# A minibinder for the strands and loops of a Dictyobacter glyoxalase

A glutamate stood out at this site on glyoxalase from Dictyobacter, an acidic side chain among the largely hydrophobic and aromatic residues of the surrounding strands. The starting design, a 91-residue minibinder, laid helix 3 across these strands, with helices 1 and 4 reaching nearby loops. All structures and binding effects described here were computed, not measured.

Target sequence: MPLDLYMVGLLPRDMEKSLAFYRQLGLELPADSEGRPHVQVQMKGDITFFLNSMIPLDRQHAQGVVLEFYVRDRAIVEAKYAELTGLGYHSYQAPNFSETINAYFAMINDPDGNIVMLTAD

Starting binder: SLPPDAQINKYIDEAFFYLGEGKELEKVAKALRQLGKFVKDNPDLTKSQLRQVYEAARLILMFAQAHFGLDKPEVIEIDKAVALVMKALER

This is the structural model for those sequences.
Amino acid sequence: MPLDLYMVGLLPRDMEKSLAFYRQLGLELPADSEGRPHVQVQMKGDITFFLNSMIPLDRQHAQGVVLEFYVRDRAIVEAKYAELTGLGYHSYQAPNFSETINAYFAMINDPDGNIVMLTAD
Amino acid sequence: SLPPDAQINKYIDEAFFYLGEGKELEKVAKALRQLGKFVKDNPDLTKSQLRQVYEAARLILMFAQAHFGLDKPEVIEIDKAVALVMKALER
């Protein structure tokens, strides 16, 4: 079952330290990034990388990484969510459809507490 | 007036600031309505600018719903404001 990576986001505790690290690593961040709570960059392969210091987290269950994967259809979102939560992984958001963004999605925490989103059109 | 990128960033940053603060969630919706109006009033925005608006608005809604609940009245207002942004992005 192919999973298509769409977004990789980091939710740093200190935005300015993260901006400095990724600039030093060689990432081309916008020149006006300092002081902003949200910065996003288009990566090769239609992938969005973002840094965001203001998305709220339940730190008891979530870490500062967001991964969004697209799947072929909504039934796969439903089935995989049920499988993983049935194994004891923490649910961050049960599957739901947003007509506003035309997305059926769920959010599950991985063993390290990273937020894994499964999305279908 | 500000360049289009700076204006887009201003509204996105305001929305995320109030989303993270969590105390004045009506201001998230307000910033998103202003963003939607800006997009509607500026038909010459680039594909990159429109994608930035789309992805930011989408993240705001998804995490507002996940963190504060789908049924919270303030989150429903954020949903309506994102709908305006999505409508403005239809070209």

## Helix 3 and the target's strands

M62K in the binder strengthened predicted binding. Met62, on helix 3, had rested against the target's Ile101, Phe105 and Met117. Lysine kept those contacts and took over the salt bridge to the target's glutamate, Glu68, from binder Arg58. Its long hydrocarbon stem and charged tip plausibly suited this mixed surface. The swap was carried forward.

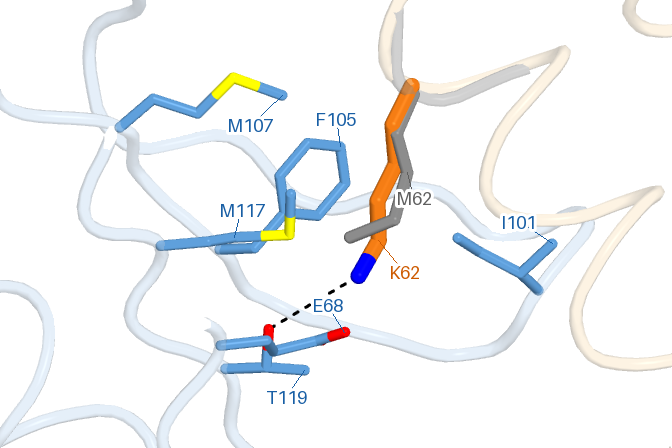
M62K, with the old side chain in gray, the new in orange, and target residues including Glu68, Ile101 and Phe105 in blue. Dashes in these pictures mark polar contacts in a single prediction; the description keeps to bonds found in a majority of the models.

When K62F was put into the binder, predicted affinity roughly held. Phenylalanine covered the same hydrophobic residues, and target Glu68 paired with binder Arg58 again. A charge at position 62 therefore seemed dispensable, although the contacts did not explain why phenylalanine matched lysine when methionine had not. The best design so far kept lysine.

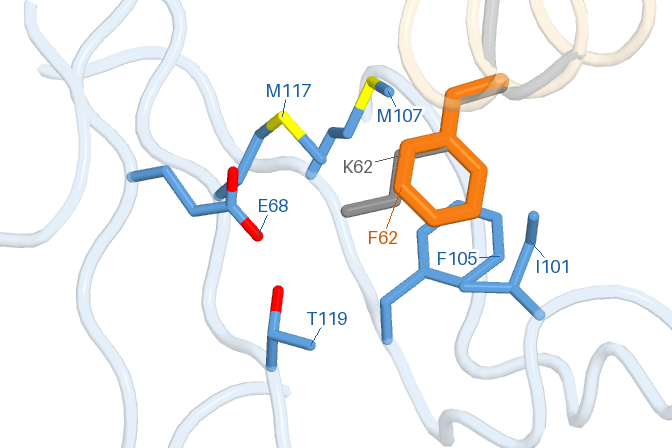
K62F beside target Glu68, Ile101, Phe105 and Met117.

Introducing Q52L/L59F brought a steep decline in predicted binding. On helix 3, Leu52 still touched target Gln40, while Phe59 kept target Phe50 but exchanged Met7 for Ile55. On helix 1, Ile12 lost target His38 and Phe16 lost target Ile55. The larger ring may have crowded that helix, but neither swap was tested alone. Both were dropped.

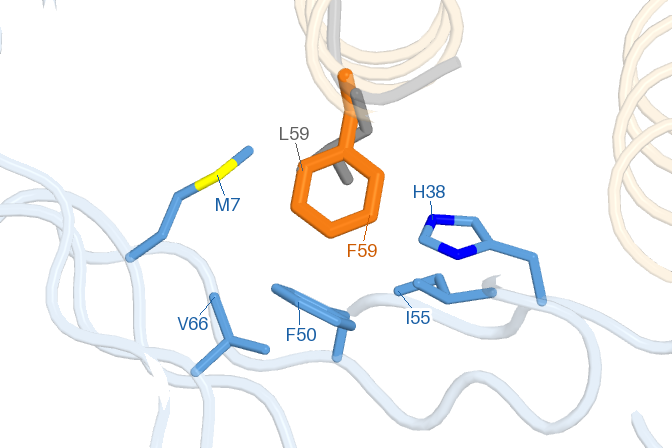
L59F among target Met7, Phe50 and Ile55.

Applied to the best design so far, I12N/R58I was predicted to be highly detrimental, and was discarded. Binder Ile12 had leaned on target His38, and binder Arg58 had hydrogen-bonded to the target's Tyr70 and Ile101 backbone. Isoleucine cannot supply those bonds, and asparagine offers less hydrophobic surface. The candidate could not be placed reliably, so either explanation remained an inference.

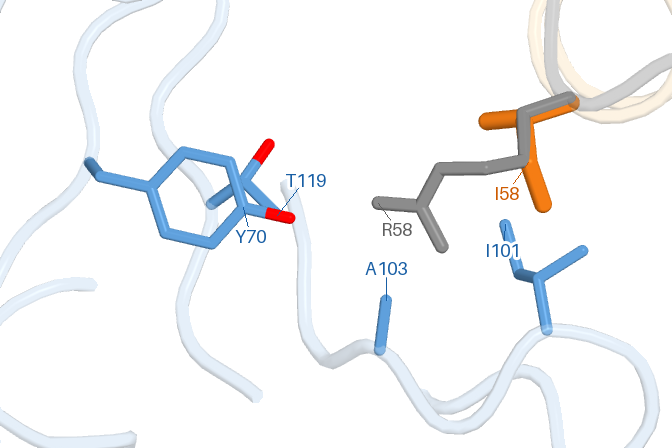
R58I, laid onto the earlier design's pose, near target Tyr70 and Ile101.

## The flanking loops and the polar patch

Introducing D13A/Q65L lowered computed binding sharply. Alanine at position 13 of helix 1 retained target Pro37 but gave up the salt bridge to target Arg36, and binder Asn9 lost its hydrogen bond to target Asp32. Binder position 65 only grazed the target before and after. The missing charge pair seemed the likelier cause, though it was not isolated, and neither swap was kept.

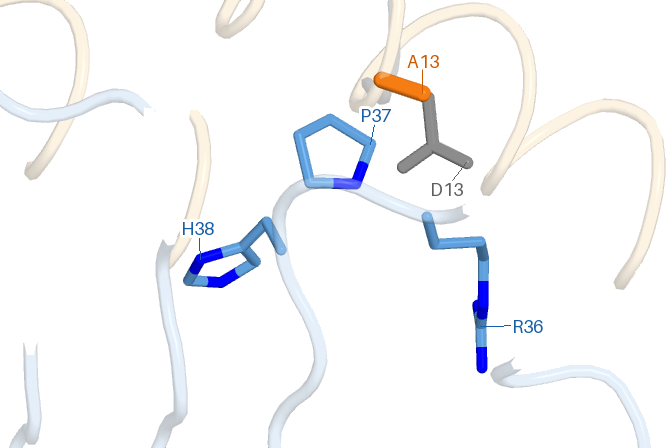
D13A facing target Arg36, Pro37 and His38.

Q65E/M86L in the binder greatly weakened predicted binding and was rejected. Binder Gln65 had only brushed target Gln93, Asn96 and Phe105, while Met86, on helix 4, had lain against target Ile101. No dependable complex emerged to show whether the added charge or the shorter, branched side chain was responsible.

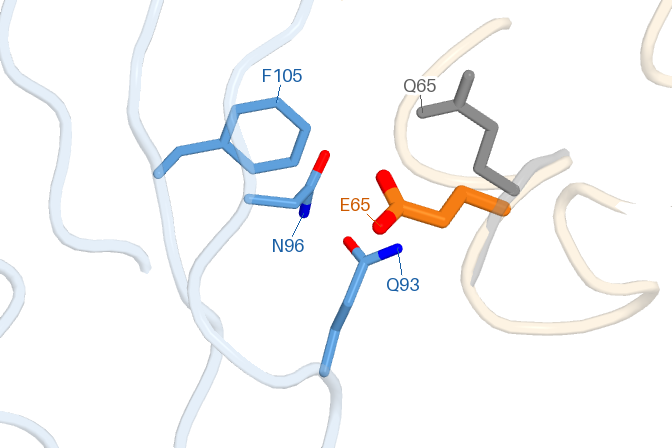
Q65E, superimposed on the earlier design's pose, near target Gln93, Asn96 and Phe105.

With D5S/E55D in place, predicted affinity rose. Position 5, on helix 1, made no lasting target contact in either form. On helix 3, Asp55 kept the hydrogen bonds to target Tyr6 and Thr48 but lost that to Gln40. Binder Arg51 gained a hydrogen bond and packing with target Tyr6, and binder Lys62 reached target Met107. The shorter acid may have let its neighbours settle around this polar patch, although the credit belonged to the pair. Both swaps were carried forward.

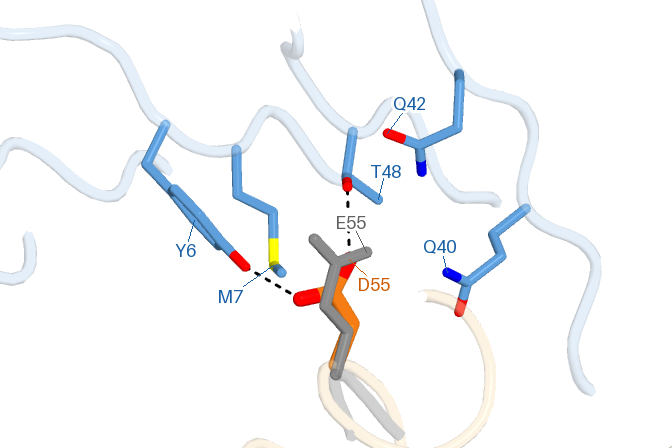
E55D beside target Tyr6, Gln40 and Thr48.

Introducing L61M gave a decline in modelled binding. This helix 3 side chain moved from target Thr100 to Ile101, and binder Ala66 lost target Met107. New contacts, including a hydrogen bond from binder Gln65 to target Asn96, left the decline without a clear explanation. Leucine stayed.

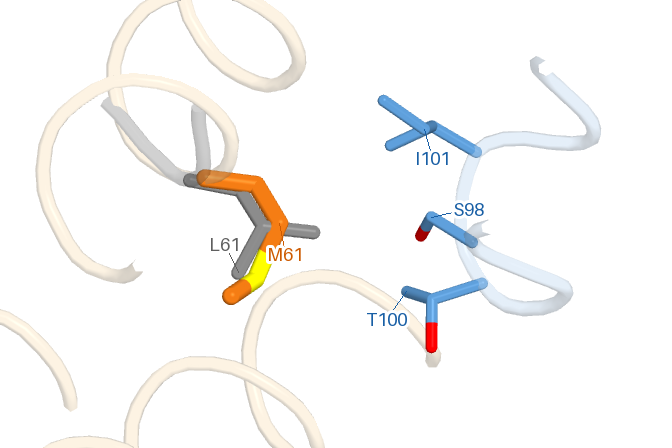
L61M next to target Ser98, Thr100 and Ile101.

Applied to this binder, R51Q/K62A was predicted to be about neutral. Arg51, on helix 3, had hydrogen-bonded to the target's Tyr6, Gln42, Thr48 and Asp46 backbone, whereas glutamine kept only Tyr6. Binder Ala62 touched just target Phe105, with no bridge to Glu68. New hydrogen bonds from binder Asp55 to target Gln40, and from the binder's Ala66 backbone to target Gln93, may have offset these losses. The candidate was not adopted.

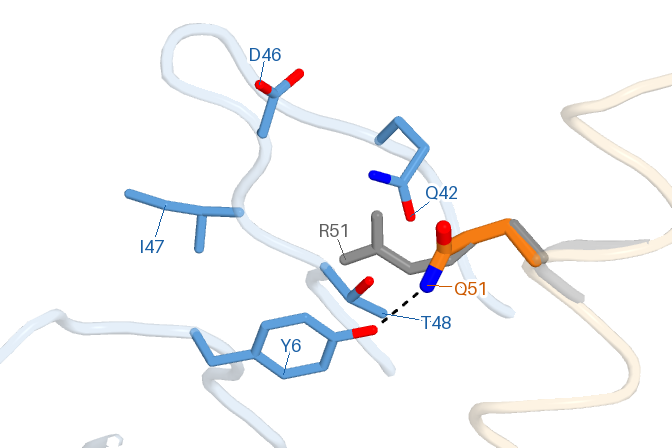
R51Q among target Tyr6, Gln42, Asp46 and Thr48.

Introducing L70K left predicted binding essentially intact. Leu70, in a binder loop, had skimmed target Gln93 and Asn96. Lysine hydrogen-bonded to Asn96, but binder Ala66 drew away from target Gln93 and Met107. A peripheral hydrogen bond competes with water and may have added little. Leucine was retained.

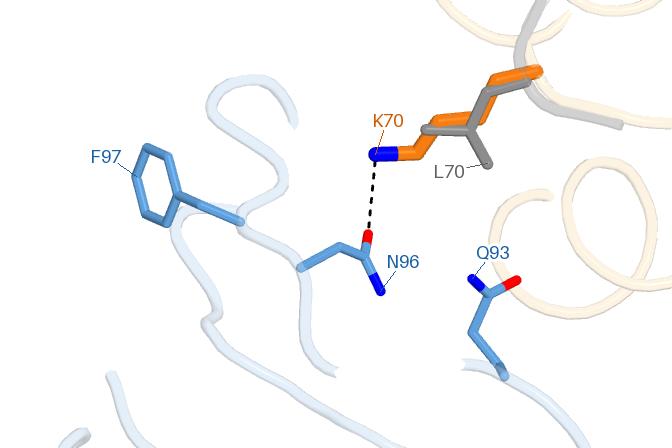
L70K near target Gln93, Asn96 and Phe97.

A56H in the binder weakened computed binding severely. Ala56, on helix 3, had scarcely reached target His38 and Gln40, whereas histidine pressed against and hydrogen-bonded to both. However, the binder's Asn9 and Arg51 lost hydrogen bonds to target Asp32 and Gln42 respectively, and binder Ile12 lost target His38. The bulky ring apparently made its contacts at its neighbours' expense, and alanine stayed.

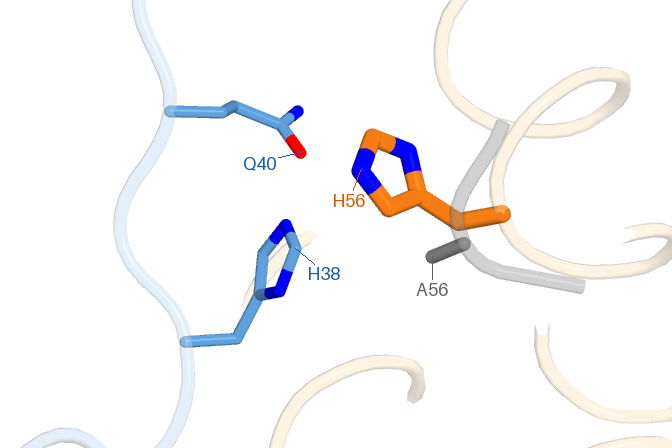
A56H against target His38 and Gln40.

## Charged side chains across the interface

When K62R/A66L went into the binder, predicted affinity increased. On helix 3, Arg62 preserved the salt bridge to target Glu68 and the packing against Ile101, Phe105 and Met117, but not lysine's contacts with Met107 and Thr119. Binder Leu66 stayed against target Tyr92 and Gln93 while losing Met107, and binder Asp55 regained its hydrogen bond to target Gln40. The larger side chains may have fitted more snugly, but the contacts alone did not explain the gain or assign it to either swap. Both were carried forward.

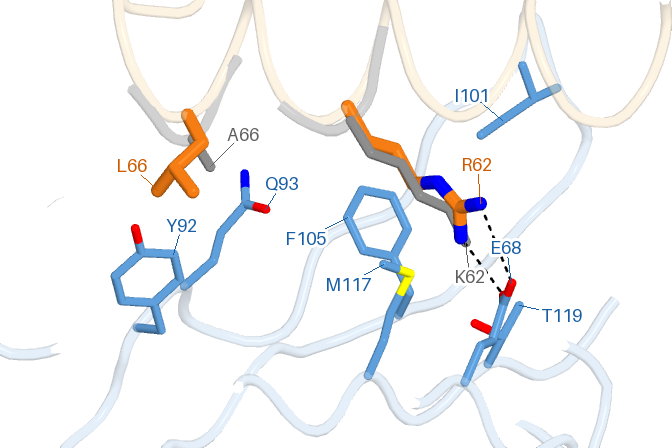
K62R/A66L with target Glu68, Tyr92, Gln93 and Phe105.

Introducing D13K produced a large drop in predicted binding, and the swap was discarded. Binder Asp13 had paired with target Arg36 and touched Pro37, whereas the lysine candidate found no reliable placement. Reversing the charge would be expected to repel that arginine. Together with the earlier candidate containing D13A, this suggested that an acid mattered here.

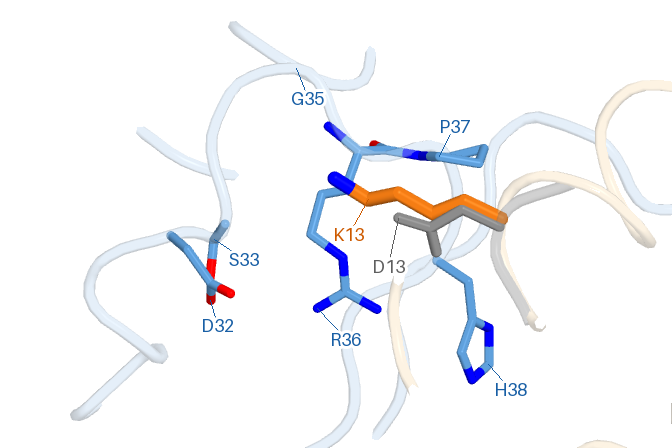
D13K, laid onto the earlier design's pose, near target Asp32, Arg36 and Pro37.

Applied to the best design so far, D55L was predicted to be very damaging. Binder Asp55 had hydrogen-bonded to target Tyr6, Gln40 and Thr48. Leucine is similar in shape but would probably leave those polar groups unsatisfied, although the modelled complex was too uncertain to show this. Aspartate was retained.

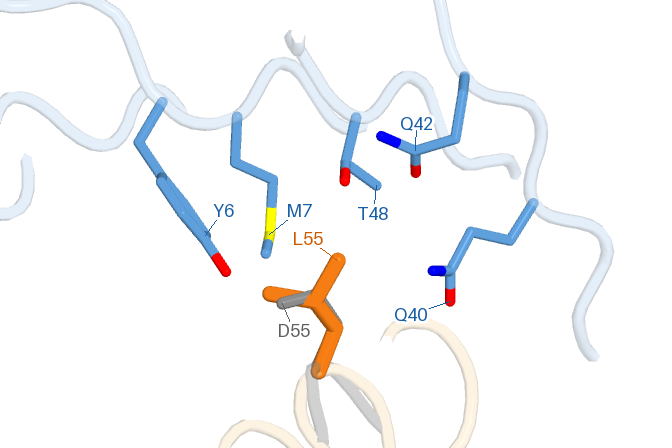
D55L, superimposed on the earlier design's pose, among target Tyr6, Gln40 and Thr48.

## Helix 1 and the target's loops

Introducing N9S/G20A lowered predicted binding greatly. On helix 1, Ser9 kept a hydrogen bond to target Arg36 but lost asparagine's packing there and its bond to Asp32. Binder Ala20 touched target Met54 in place of glycine's backbone-to-backbone hydrogen bond. Serine may have been too short, or the added methyl may have held the backbones apart. Neither swap was kept.

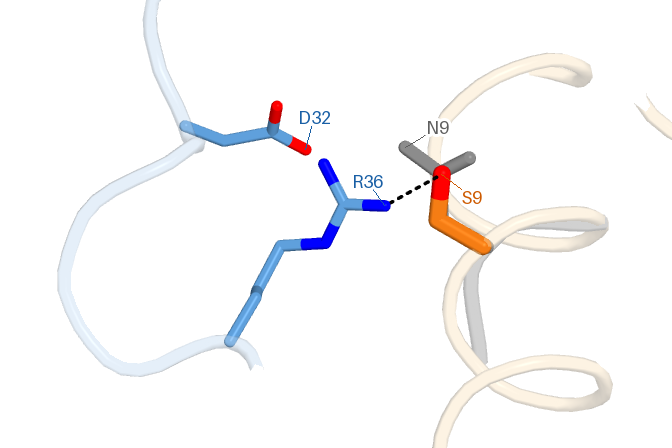
N9S beside target Asp32 and Arg36.

F17L in the binder left modelled binding about as it was. Leucine preserved this helix 1 position's contact with target Met54 and added Pro37, suggesting that a hydrophobic side chain sufficed without a ring. The best design so far kept phenylalanine.

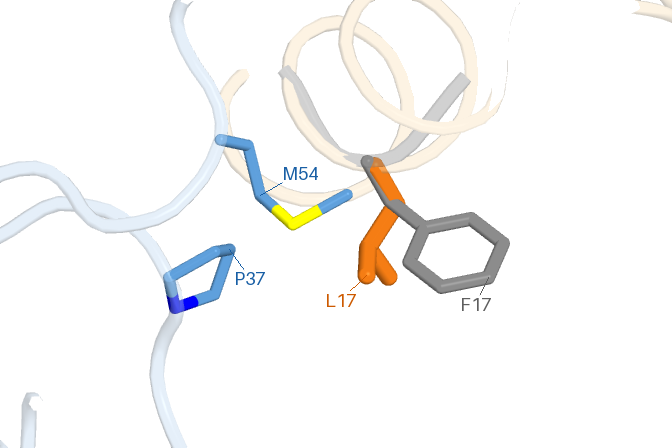
F17L near target Pro37 and Met54.

When F16T/F63L was put into the binder, predicted affinity fell steeply. Binder Phe16 had nestled against target His38, Asn52 and Ile55, and Phe63, on helix 3, against target Ile55, Val66 and Met107. Shrinking both plausibly hollowed out the interface, but no trustworthy complex was obtained and their separate roles remained unresolved. The candidate was rejected.

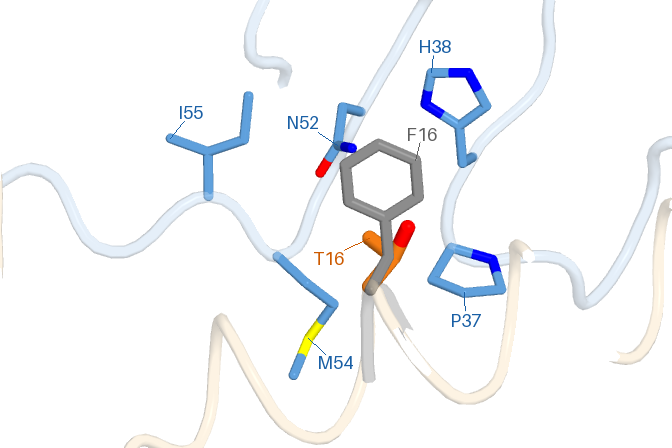
F16T, laid onto the earlier design's pose, beside target His38, Asn52 and Ile55.

## The whole interface

The best design overall carried D5S/E55D/M62R/A66L relative to the start. Its interface was modelled with confidence, and it was predicted to bind far better than the starting design.

Final binder: SLPPSAQINKYIDEAFFYLGEGKELEKVAKALRQLGKFVKDNPDLTKSQLRQVYDAARLILRFAQLHFGLDKPEVIEIDKAVALVMKALER

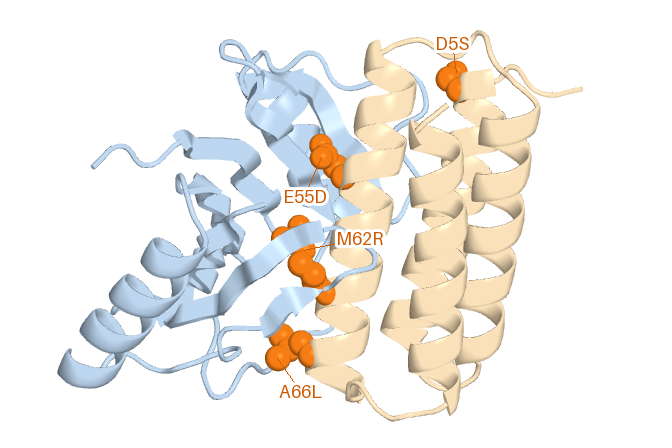
The final complex, with the target in pale blue, the binder in pale orange and side chains that differ from the start as orange spheres.

On binder helix 3, the predictions favored an acid at position 55, aspartate in the best design, facing target Tyr6, Gln40 and Thr48. A long, basic side chain at binder position 62 suited target Glu68 and its hydrophobic surroundings, although phenylalanine was tolerated, as was alanine alongside R51Q. The preferred helix kept a small Ala56, leucine rather than methionine at 61, and the Leu66 that arrived with Arg62. On helix 1, the predictions favored Asp13 opposite target Arg36 and accepted either phenylalanine or leucine at 17.

Paired swaps also argued, less directly, for preserving the binder's hydrogen bonds at Asn9, Gly20 and Arg58 and its hydrophobic contacts at Ile12, Phe16, Leu59, Phe63 and Met86. The changes most clearly disfavored in the binder were a positive charge at 13, a hydrophobic replacement at 55 and added bulk at 56, even when that bulk brought new hydrogen bonds.